# Mutating a nanobody against a bacterial acylphosphatase

Target, a bacterial acylphosphatase: MEKVLYKIVVKGKVQGVWFRKYTFNEATRLGIKGFVKNEINNTVYIEAEGTLTTLNEFVKWLHKGSPLSKVSLVTFEMDKLKYYKNFEIYS

Starting nanobody (both chains are numbered sequentially): QVQLVESGGGLVQAGGSLRLSCAASGFTYPIQLMAWYRQAPGKEREWVAAITTSGGTTKYADSVKGRFTISRDNAKNTVYLQMNSLKPEDTAVYYCYVLTVPEYWGQGTQVTVSA

The two are predicted to dock like this:
């Protein structure tokens, strides 16, 4: 199946709550490549590559987030593939 | 209270065209993506075309590129699928899909393409 790239912004109580670790675990479970990082504006930024169906499952999970998180908004846009090899946690 | 209203399916000869529509209402969380899926008899449901609500970016399955066009009315939360140059292998139930919180599926509309 054709792959796409989602560029995702997650807002809410999403830093200091293990969000990136849980995101890594979910992306790995779904076979998604890309990265997750904290932004200085207190959001989490993700680039995720996979099939449309798996990325939509991933977005649904992001609304739940990590156990201690409180996700208020998930937004994303589709873009050209960058061909990530792994899913990584960035600082 | 959430409603997806699909229309436009039917029987058409190969080489013909159909236009599907799906009007979405009753959502409280913003819609992020609208798409069409299809399921042929004995096969798994597969995505066909998708459009984001933020940037309006479109993606298509390889099997329909150049023949199908997805579009959206920005004001109405309505998504369309223009299906041209239809082939018998396009015969399926077509489902409207809306990604929000949670996701929603339409009831499906039959498209039958005769040889």
């Amino acid at each position: 199946m054709e792959k796409v790239l989602y560029k995702i912004v997650v807002k809410g109580k999403v830093q200091g709550v293990w969000f990136r670790k849980y995101t890594f675990n979910e992306a790995t479970r779904l076979g998604i490549k890309g990265f997750v990082k904290n932004e200085i504006n207190n959001t989490v930024y993700i680039e995720a590559e996979g099939t449309l169906t798996t990325l939509n499952e991933f977005v649904k999970w992001l609304h739940k987030g990590s156990p201690l998180s409180k996700v208020s908004l998930v937004t994303f846009e589709m873009d050209k593939l960058k061909y990530y090899k792994n899913f990584e946690i960035y600082s | 209270q959430v409603q997806l209203v699909e229309s436009g399916g039917g029987l058409v000869q190969a080489g013909g065209s159909l236009r599907l529509s799906c009007a979405a209402s009753g959502f409280t969380y913003p819609i992020q993506l609208m798409a069409w899926y299809r399921q042929a008899p004995g096969k798994e449901r597969e995505w066909v075309a998708a459009i984001t609500t933020s940037g309006g970016t479109t993606k298509y399955a390889d099997s329909v590129k150049g023949r199908f066009t997805i579009s959206r009315d920005n004001a109405k939360n309505t998504v369309y699928l223009q299906m041209n140059s239809l082939k018998p292998e396009d015969t399926a139930v077509y489902y409207c899909y809306v990604l929000t919180v949670p996701e929603y599926w339409g009831q499906g509309t039959q498209v039958t393409v005769s040889a």

All structures and binding effects described here were predicted from computer models of the interface, and none was measured.

## CDR2 and the target's strand

The first candidate, S54G in the binder's CDR2, was predicted to engage the target about as strongly as the starting design. Serine had hydrogen-bonded to target E77 and the backbone of F76, whereas glycine only grazed E77. Those bonds apparently added little net benefit, perhaps because water could replace them. The starting design remained the incumbent, the best design so far.

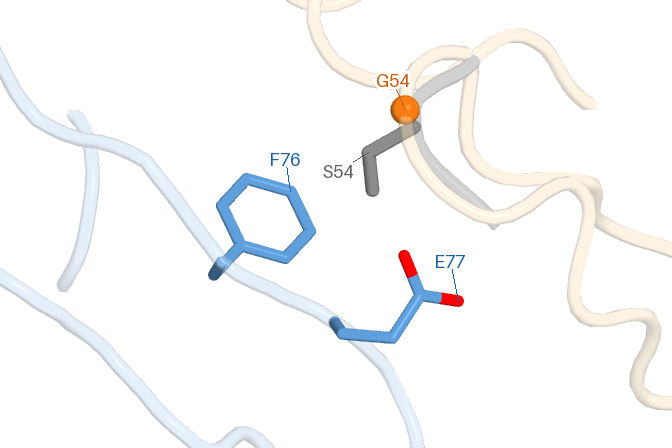
Binder mutation S54G, with the old side chain in gray, the new residue in orange and target F76 and E77 in blue. In every panel, a dashed line is a polar contact in that particular model; the text follows the consensus of the predictions, so the two can differ.

Pairing S54N with Y97F in CDR3 sent predicted affinity down. Asparagine made only glancing contact with target F76 and E77, without the serine's hydrogen bonds. Phenylalanine rested against N56 on the target's helix, as tyrosine had. This candidate alone could not show which mutation was responsible, and neither was kept.

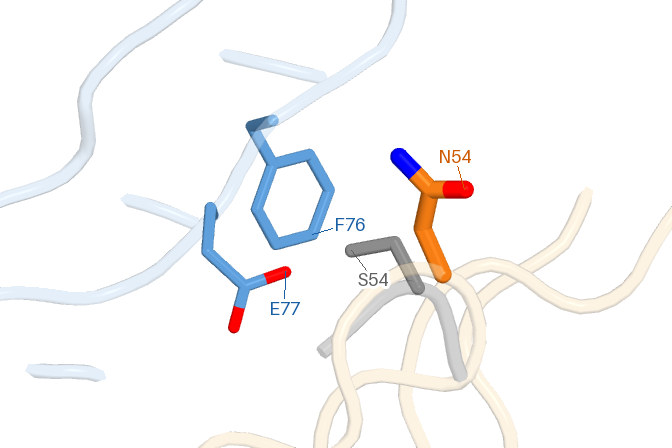
Binder mutation S54N beside target F76 and E77.

When T52M in CDR2 was assessed, the modelled binding was weaker than the incumbent's. Threonine had hydrogen-bonded to target E77 and packed against E77 and M78. Methionine lay against F76 and M78 but had no hydroxyl to offer the glutamate. Binder S54 also lost its hydrogen bonds, and binder Q32 lost its bond to target H63, suggesting that the longer side chain disturbed the fit beyond its own site.

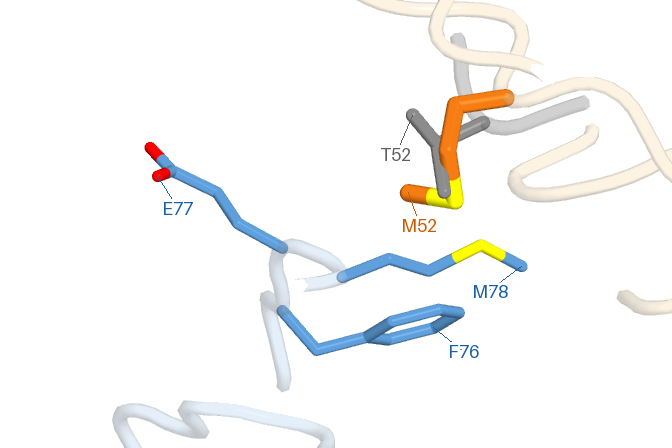
Binder mutation T52M with target F76, E77 and M78.

## CDR1 and CDR3 near the target's helix

The Y29E candidate, mutated in CDR1, was predicted to engage the target more strongly than the incumbent. Tyrosine had leaned on target H63 and hydrogen-bonded to the backbone of V74, yet glutamate made no lasting contact with the target. The contacts therefore did not explain the gain, although they showed that the tyrosine's interactions were dispensable in the model. Y29E became the incumbent.

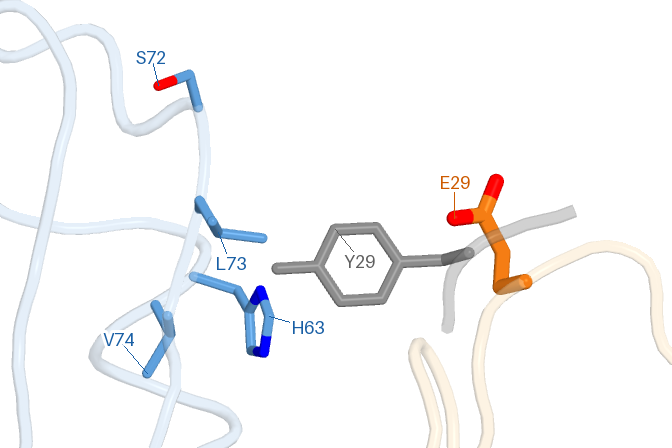
Binder mutation Y29E near target H63, S72, L73 and V74.

With Y97F alone added to this incumbent, computed affinity fell. Either ring packed against target N56, so the chemical difference was just the hydroxyl. Elsewhere, binder W47 gained a hydrogen bond to the backbone of target E2, while binder Q32 and S54 lost theirs to target H63 and the F76 backbone. The hydroxyl may have helped to seat the binder, and this mutation could have accounted for the earlier loss alongside S54N.

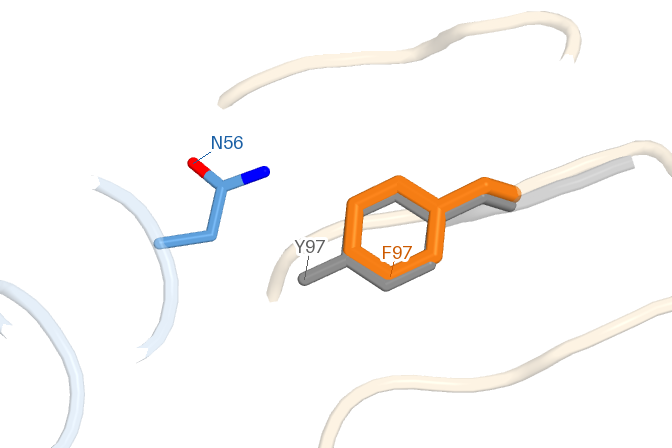
Binder mutation Y97F against target N56.

For L33F in CDR1 combined with Y97S, the assessment was far weaker predicted binding. In the incumbent, L33 touched target F76 and Y97 covered target N56. The candidate enlarged the former side chain and stripped the ring from the latter. No reliable bound arrangement emerged, so its contacts could not be read, nor the loss divided between the mutations.

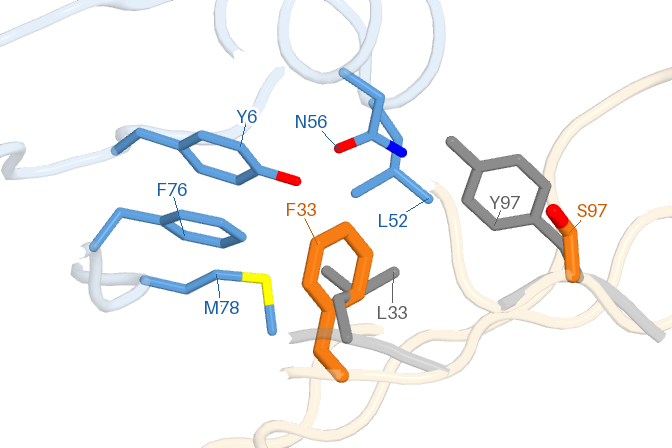
Binder mutations L33F and Y97S, laid onto the earlier design's pose, with target Y6, L52, N56, F76 and M78.

A candidate carrying Y97F and L99N was expected to engage the target much less strongly than the incumbent. L99, in CDR3, had reached target N56, V59 and K60 on the helix and F76 on the strand. The model could not place this candidate with confidence. Since Y97F alone had cost less, putting a polar amide into the leucine's largely nonpolar site probably added to the damage.

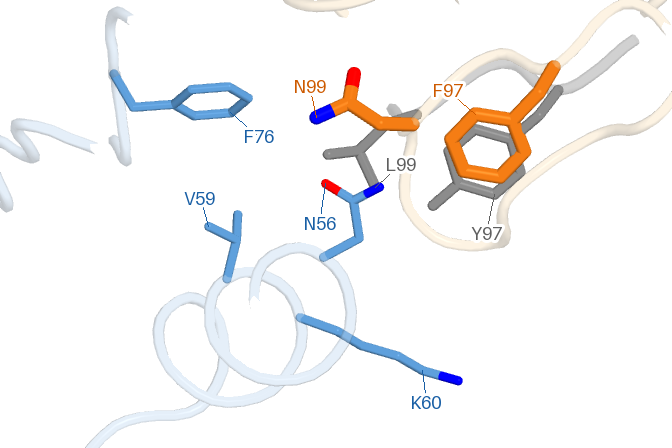
Binder mutations L99N and Y97F with target N56, V59, K60 and F76.

Predicted affinity dropped sharply for L33H together with L99A. Both leucines had packed against target F76; one became a polar ring and the other a methyl group. The docking was too uncertain to reveal new contacts. A loss of hydrophobic cover around F76 was a plausible cause, though the pair did not separate the mutations' effects.

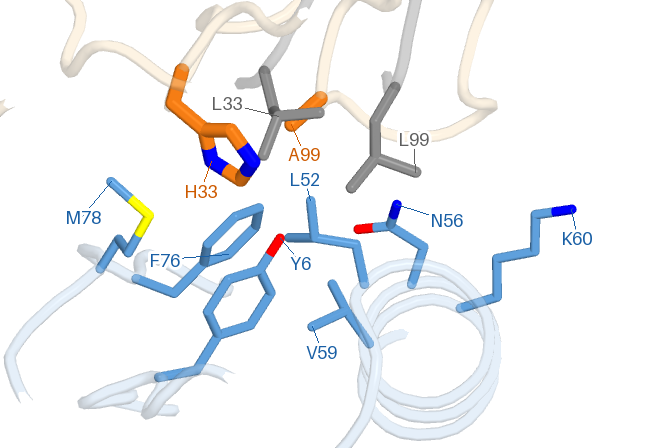
Binder mutations L99A and L33H with target residues including L52, N56, V59 and F76.

## Around target E77 and K60

Binding assessed for T57L in CDR2 came out far weaker than the incumbent's in the model. Like binder T52, this threonine had hydrogen-bonded to target E77 while touching M78. The leucine candidate had no dependable bound structure. Its side chain was bulkier and could not donate a hydrogen bond, so both threonine replacements pointed toward a preference for small hydroxyl-bearing residues here.

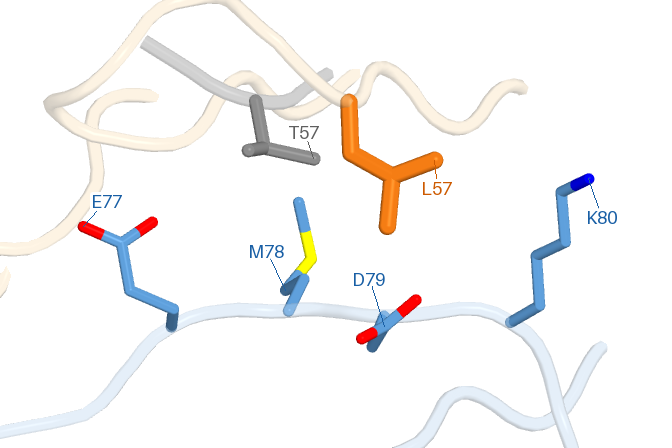
Binder mutation T57L with target E77, M78, D79 and K80.

The candidate combining G55H in CDR2 with E103D in CDR3 was predicted to engage the target more strongly than the incumbent. Glycine had bonded to target E77 through its backbone only. Histidine preserved that bond, added a side-chain hydrogen bond and packed against the glutamate. Aspartate retained the packing and salt bridge that E103 had made with target K60, although it sat near the like-charged target E57.

The fuller contact with E77 offered an attractive explanation, but neither mutation was tried alone. Both joined Y29E in the new incumbent.

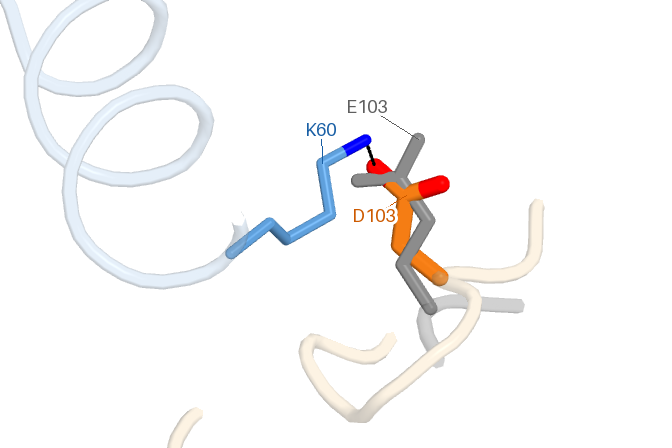
Binder mutation E103D beside target K60.

## Packing against target L52, N56 and F76

L99A by itself lowered computed affinity steeply. Leucine had packed against target N56, K60 and F76 in this incumbent, while alanine scarcely reached N56. Binder Q32 gained a hydrogen bond to the target's F76 backbone but lost the one to H63, and binder S54 lost its bond to that backbone. Shortening the leucine was thus enough for a large loss without L33H, probably because it left a gap between helix and strand.

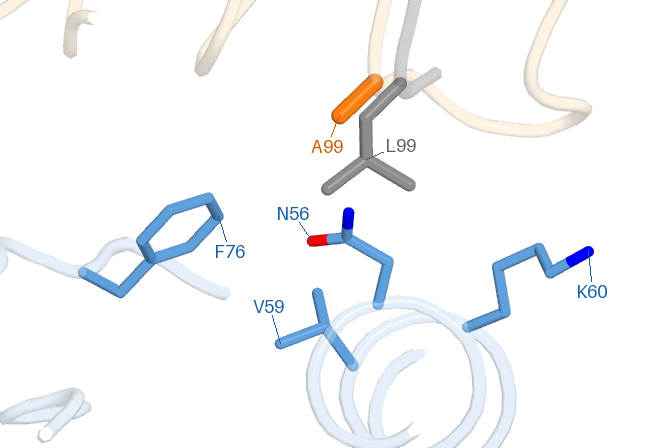
Binder mutation L99A with target N56, V59, K60 and F76.

The assessment of A50Y in CDR2 was a far weaker predicted interaction than the incumbent's. Alanine's methyl group had sat against target L52. With tyrosine in its place, the model found no convincing way to dock the binder. The likeliest reading was that a large ring could not fit where the surfaces already met so closely.

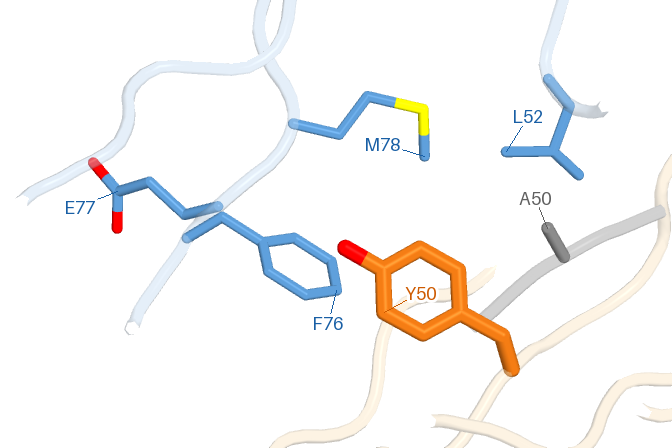
Binder mutation A50Y with target L52, F76, E77 and M78.

The Y97K candidate was predicted to engage the target far less strongly than the incumbent. A flexible, charged chain replaced the flat ring that had lain against target N56, and the resulting complex was too uncertain to interpret. Phenylalanine had been less costly than either lysine or the serine-containing pair, which suggested that the ring mattered most and that tyrosine was its preferred form.

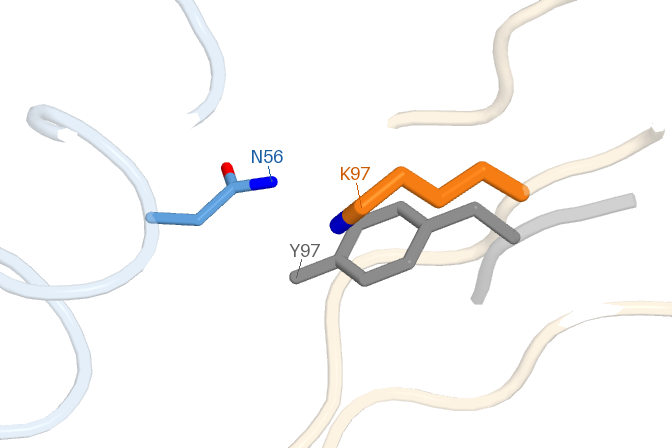
Binder mutation Y97K beside target N56.

L33F, now on its own, reduced predicted affinity. Phenylalanine reached target L52 and N56 as well as F76, which leucine had already touched. Binder V101 gained contact with target K60, and binder Q32 traded its hydrogen bond to H63 for one to the F76 backbone. However, the binder's framework residues Y37 and W47 lost their packing against target L52 and V4, respectively.

The larger ring seemed to win local contact at the expense of the overall fit. The loss was smaller than in the pair with Y97S, hinting that the serine had contributed there.

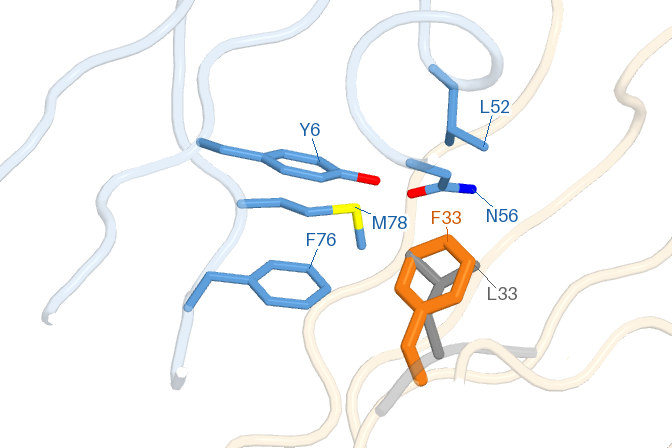
Binder mutation L33F with target Y6, L52, N56, F76 and M78.

When L99T was assessed, modelled binding was much weaker than the incumbent's. Threonine still touched target F76 but no longer packed against N56 or K60. New contacts formed from binder Y97 to target N56, L33 to M78 and Q32 to the F76 backbone. Meanwhile, hydrogen bonds from binder Q32, S54 and K59 to target H63, F76 and D79, respectively, disappeared. As with alanine and asparagine, the replacement apparently lacked leucine's nonpolar reach.

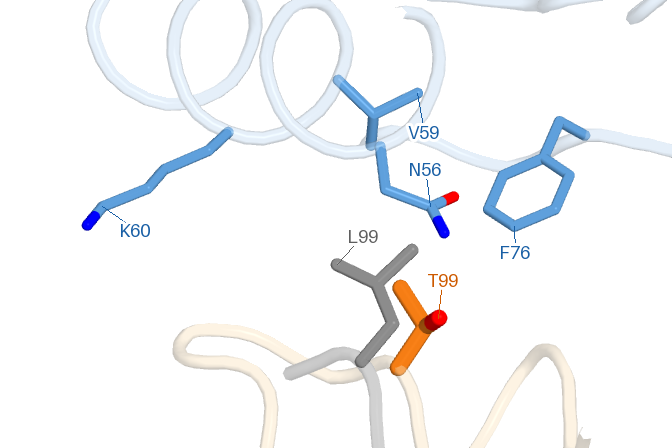
Binder mutation L99T with target N56, V59, K60 and F76.

The A50G candidate was expected to engage the target far less strongly than the incumbent. Without the methyl group, position 50 only brushed target L52 and M78, and binder Y37 also lost its packing on L52. Glycine may have left a cavity or loosened the backbone. Taken with A50Y, this suggested a site closely matched to alanine's size.

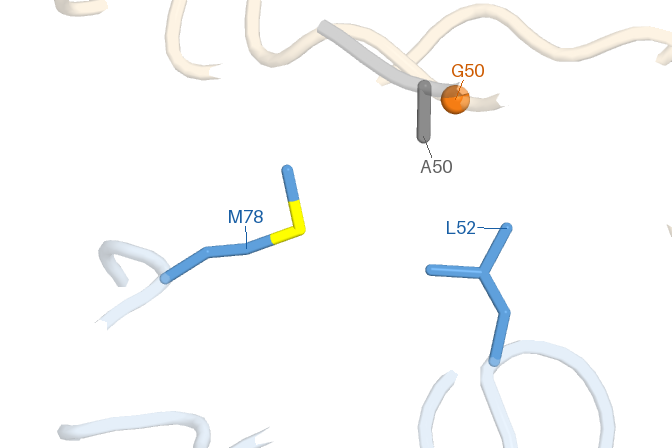
Binder mutation A50G with target L52 and M78.

## The interface near target K60 and H63

With P102T in CDR3, predicted affinity rose. Proline had made no persistent target contact, and threonine only skimmed target K60, too little to explain the gain. Releasing proline's backbone constraint might have helped the neighboring binder residues V101 and D103 settle against the helix, but that remained conjecture. P102T was carried into the incumbent.

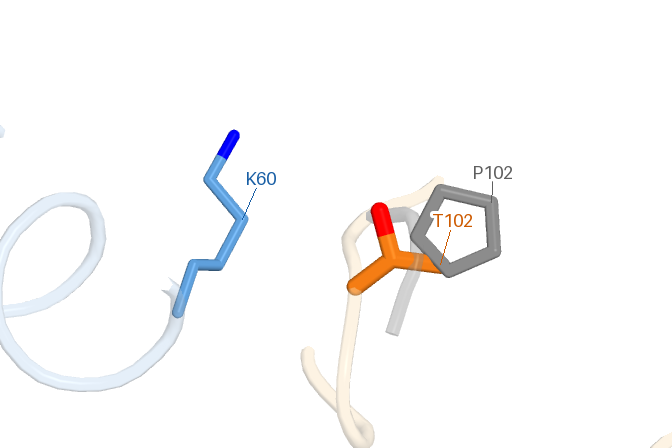
Binder mutation P102T near target K60.

Assessed against that incumbent, Q32Y in CDR1 gave weaker computed binding. Glutamine had hydrogen-bonded to target H63 and the V74 backbone while packing against F76, and tyrosine kept only the packing. Binder S54 also lost its bond to the F76 backbone, and binder L99 its contact with target V59. A slender amide, able to donate and accept hydrogen bonds, seemed better suited to linking helix and strand. The mutation was dropped.

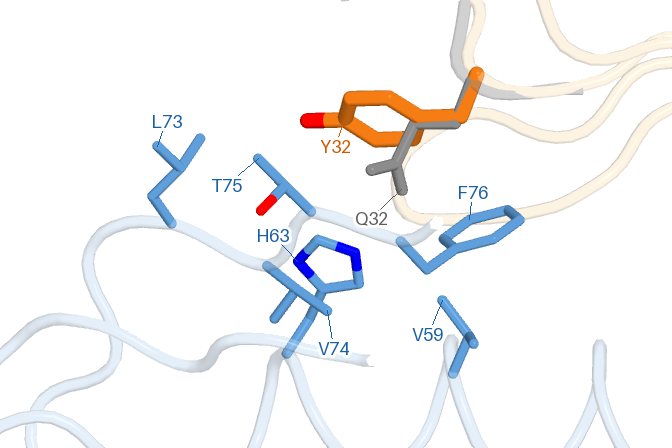
Binder mutation Q32Y with target residues including H63, V74 and F76.

## What this target wants from a binder

The best design overall carried Y29E, G55H, P102T and E103D. It had a confidently modelled interface and was predicted to bind far more strongly than the starting nanobody.

Final sequence: QVQLVESGGGLVQAGGSLRLSCAASGFTEPIQLMAWYRQAPGKEREWVAAITTSHGTTKYADSVKGRFTISRDNAKNTVYLQMNSLKPEDTAVYYCYVLTVTDYWGQGTQVTVSA

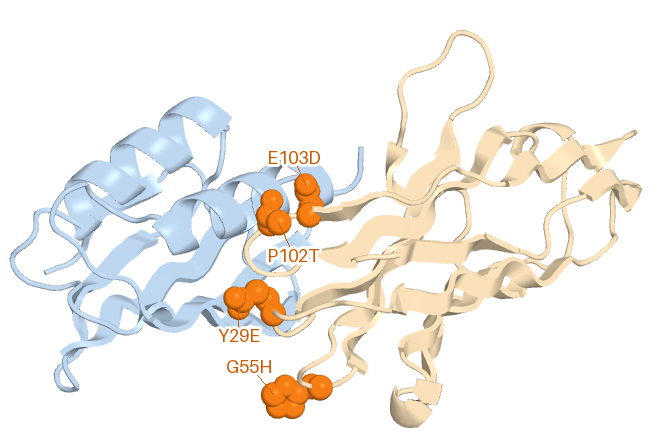
The whole final complex, with the target in pale blue, the binder in pale orange and side chains that differ from the start as orange spheres.

The predictions favored closely sized side chains over the target's helix and adjacent strand. The binder needed leucine at 99 to span target N56, V59, K60 and F76, alanine at 50 against target L52, and tyrosine at 97 over target N56. Leucine at 33 suited target F76 better than a larger ring did.

Around this packing, the models favored glutamine at binder position 32 for target H63 and V74, and threonines at 52 and 57 for target E77. Histidine at 55, also bonding to E77, and aspartate at 103, pairing with target K60, were favored as a combination. The binder's framework supplied further contacts that were never varied, including Y37 with target T53, W47 with the target's N-terminus and L52, and K65 with target E2.

Room for change lay at binder positions 29 and 102, where glutamate and threonine were favored despite little or no contact, and at 54, which tolerated glycine. The predictions argued against shortening L99 or making it polar, resizing A50, removing the ring or hydroxyl of Y97, and replacing the binder's hydrogen-bonding residues at 32, 52 and 57 with bulkier, more hydrophobic ones.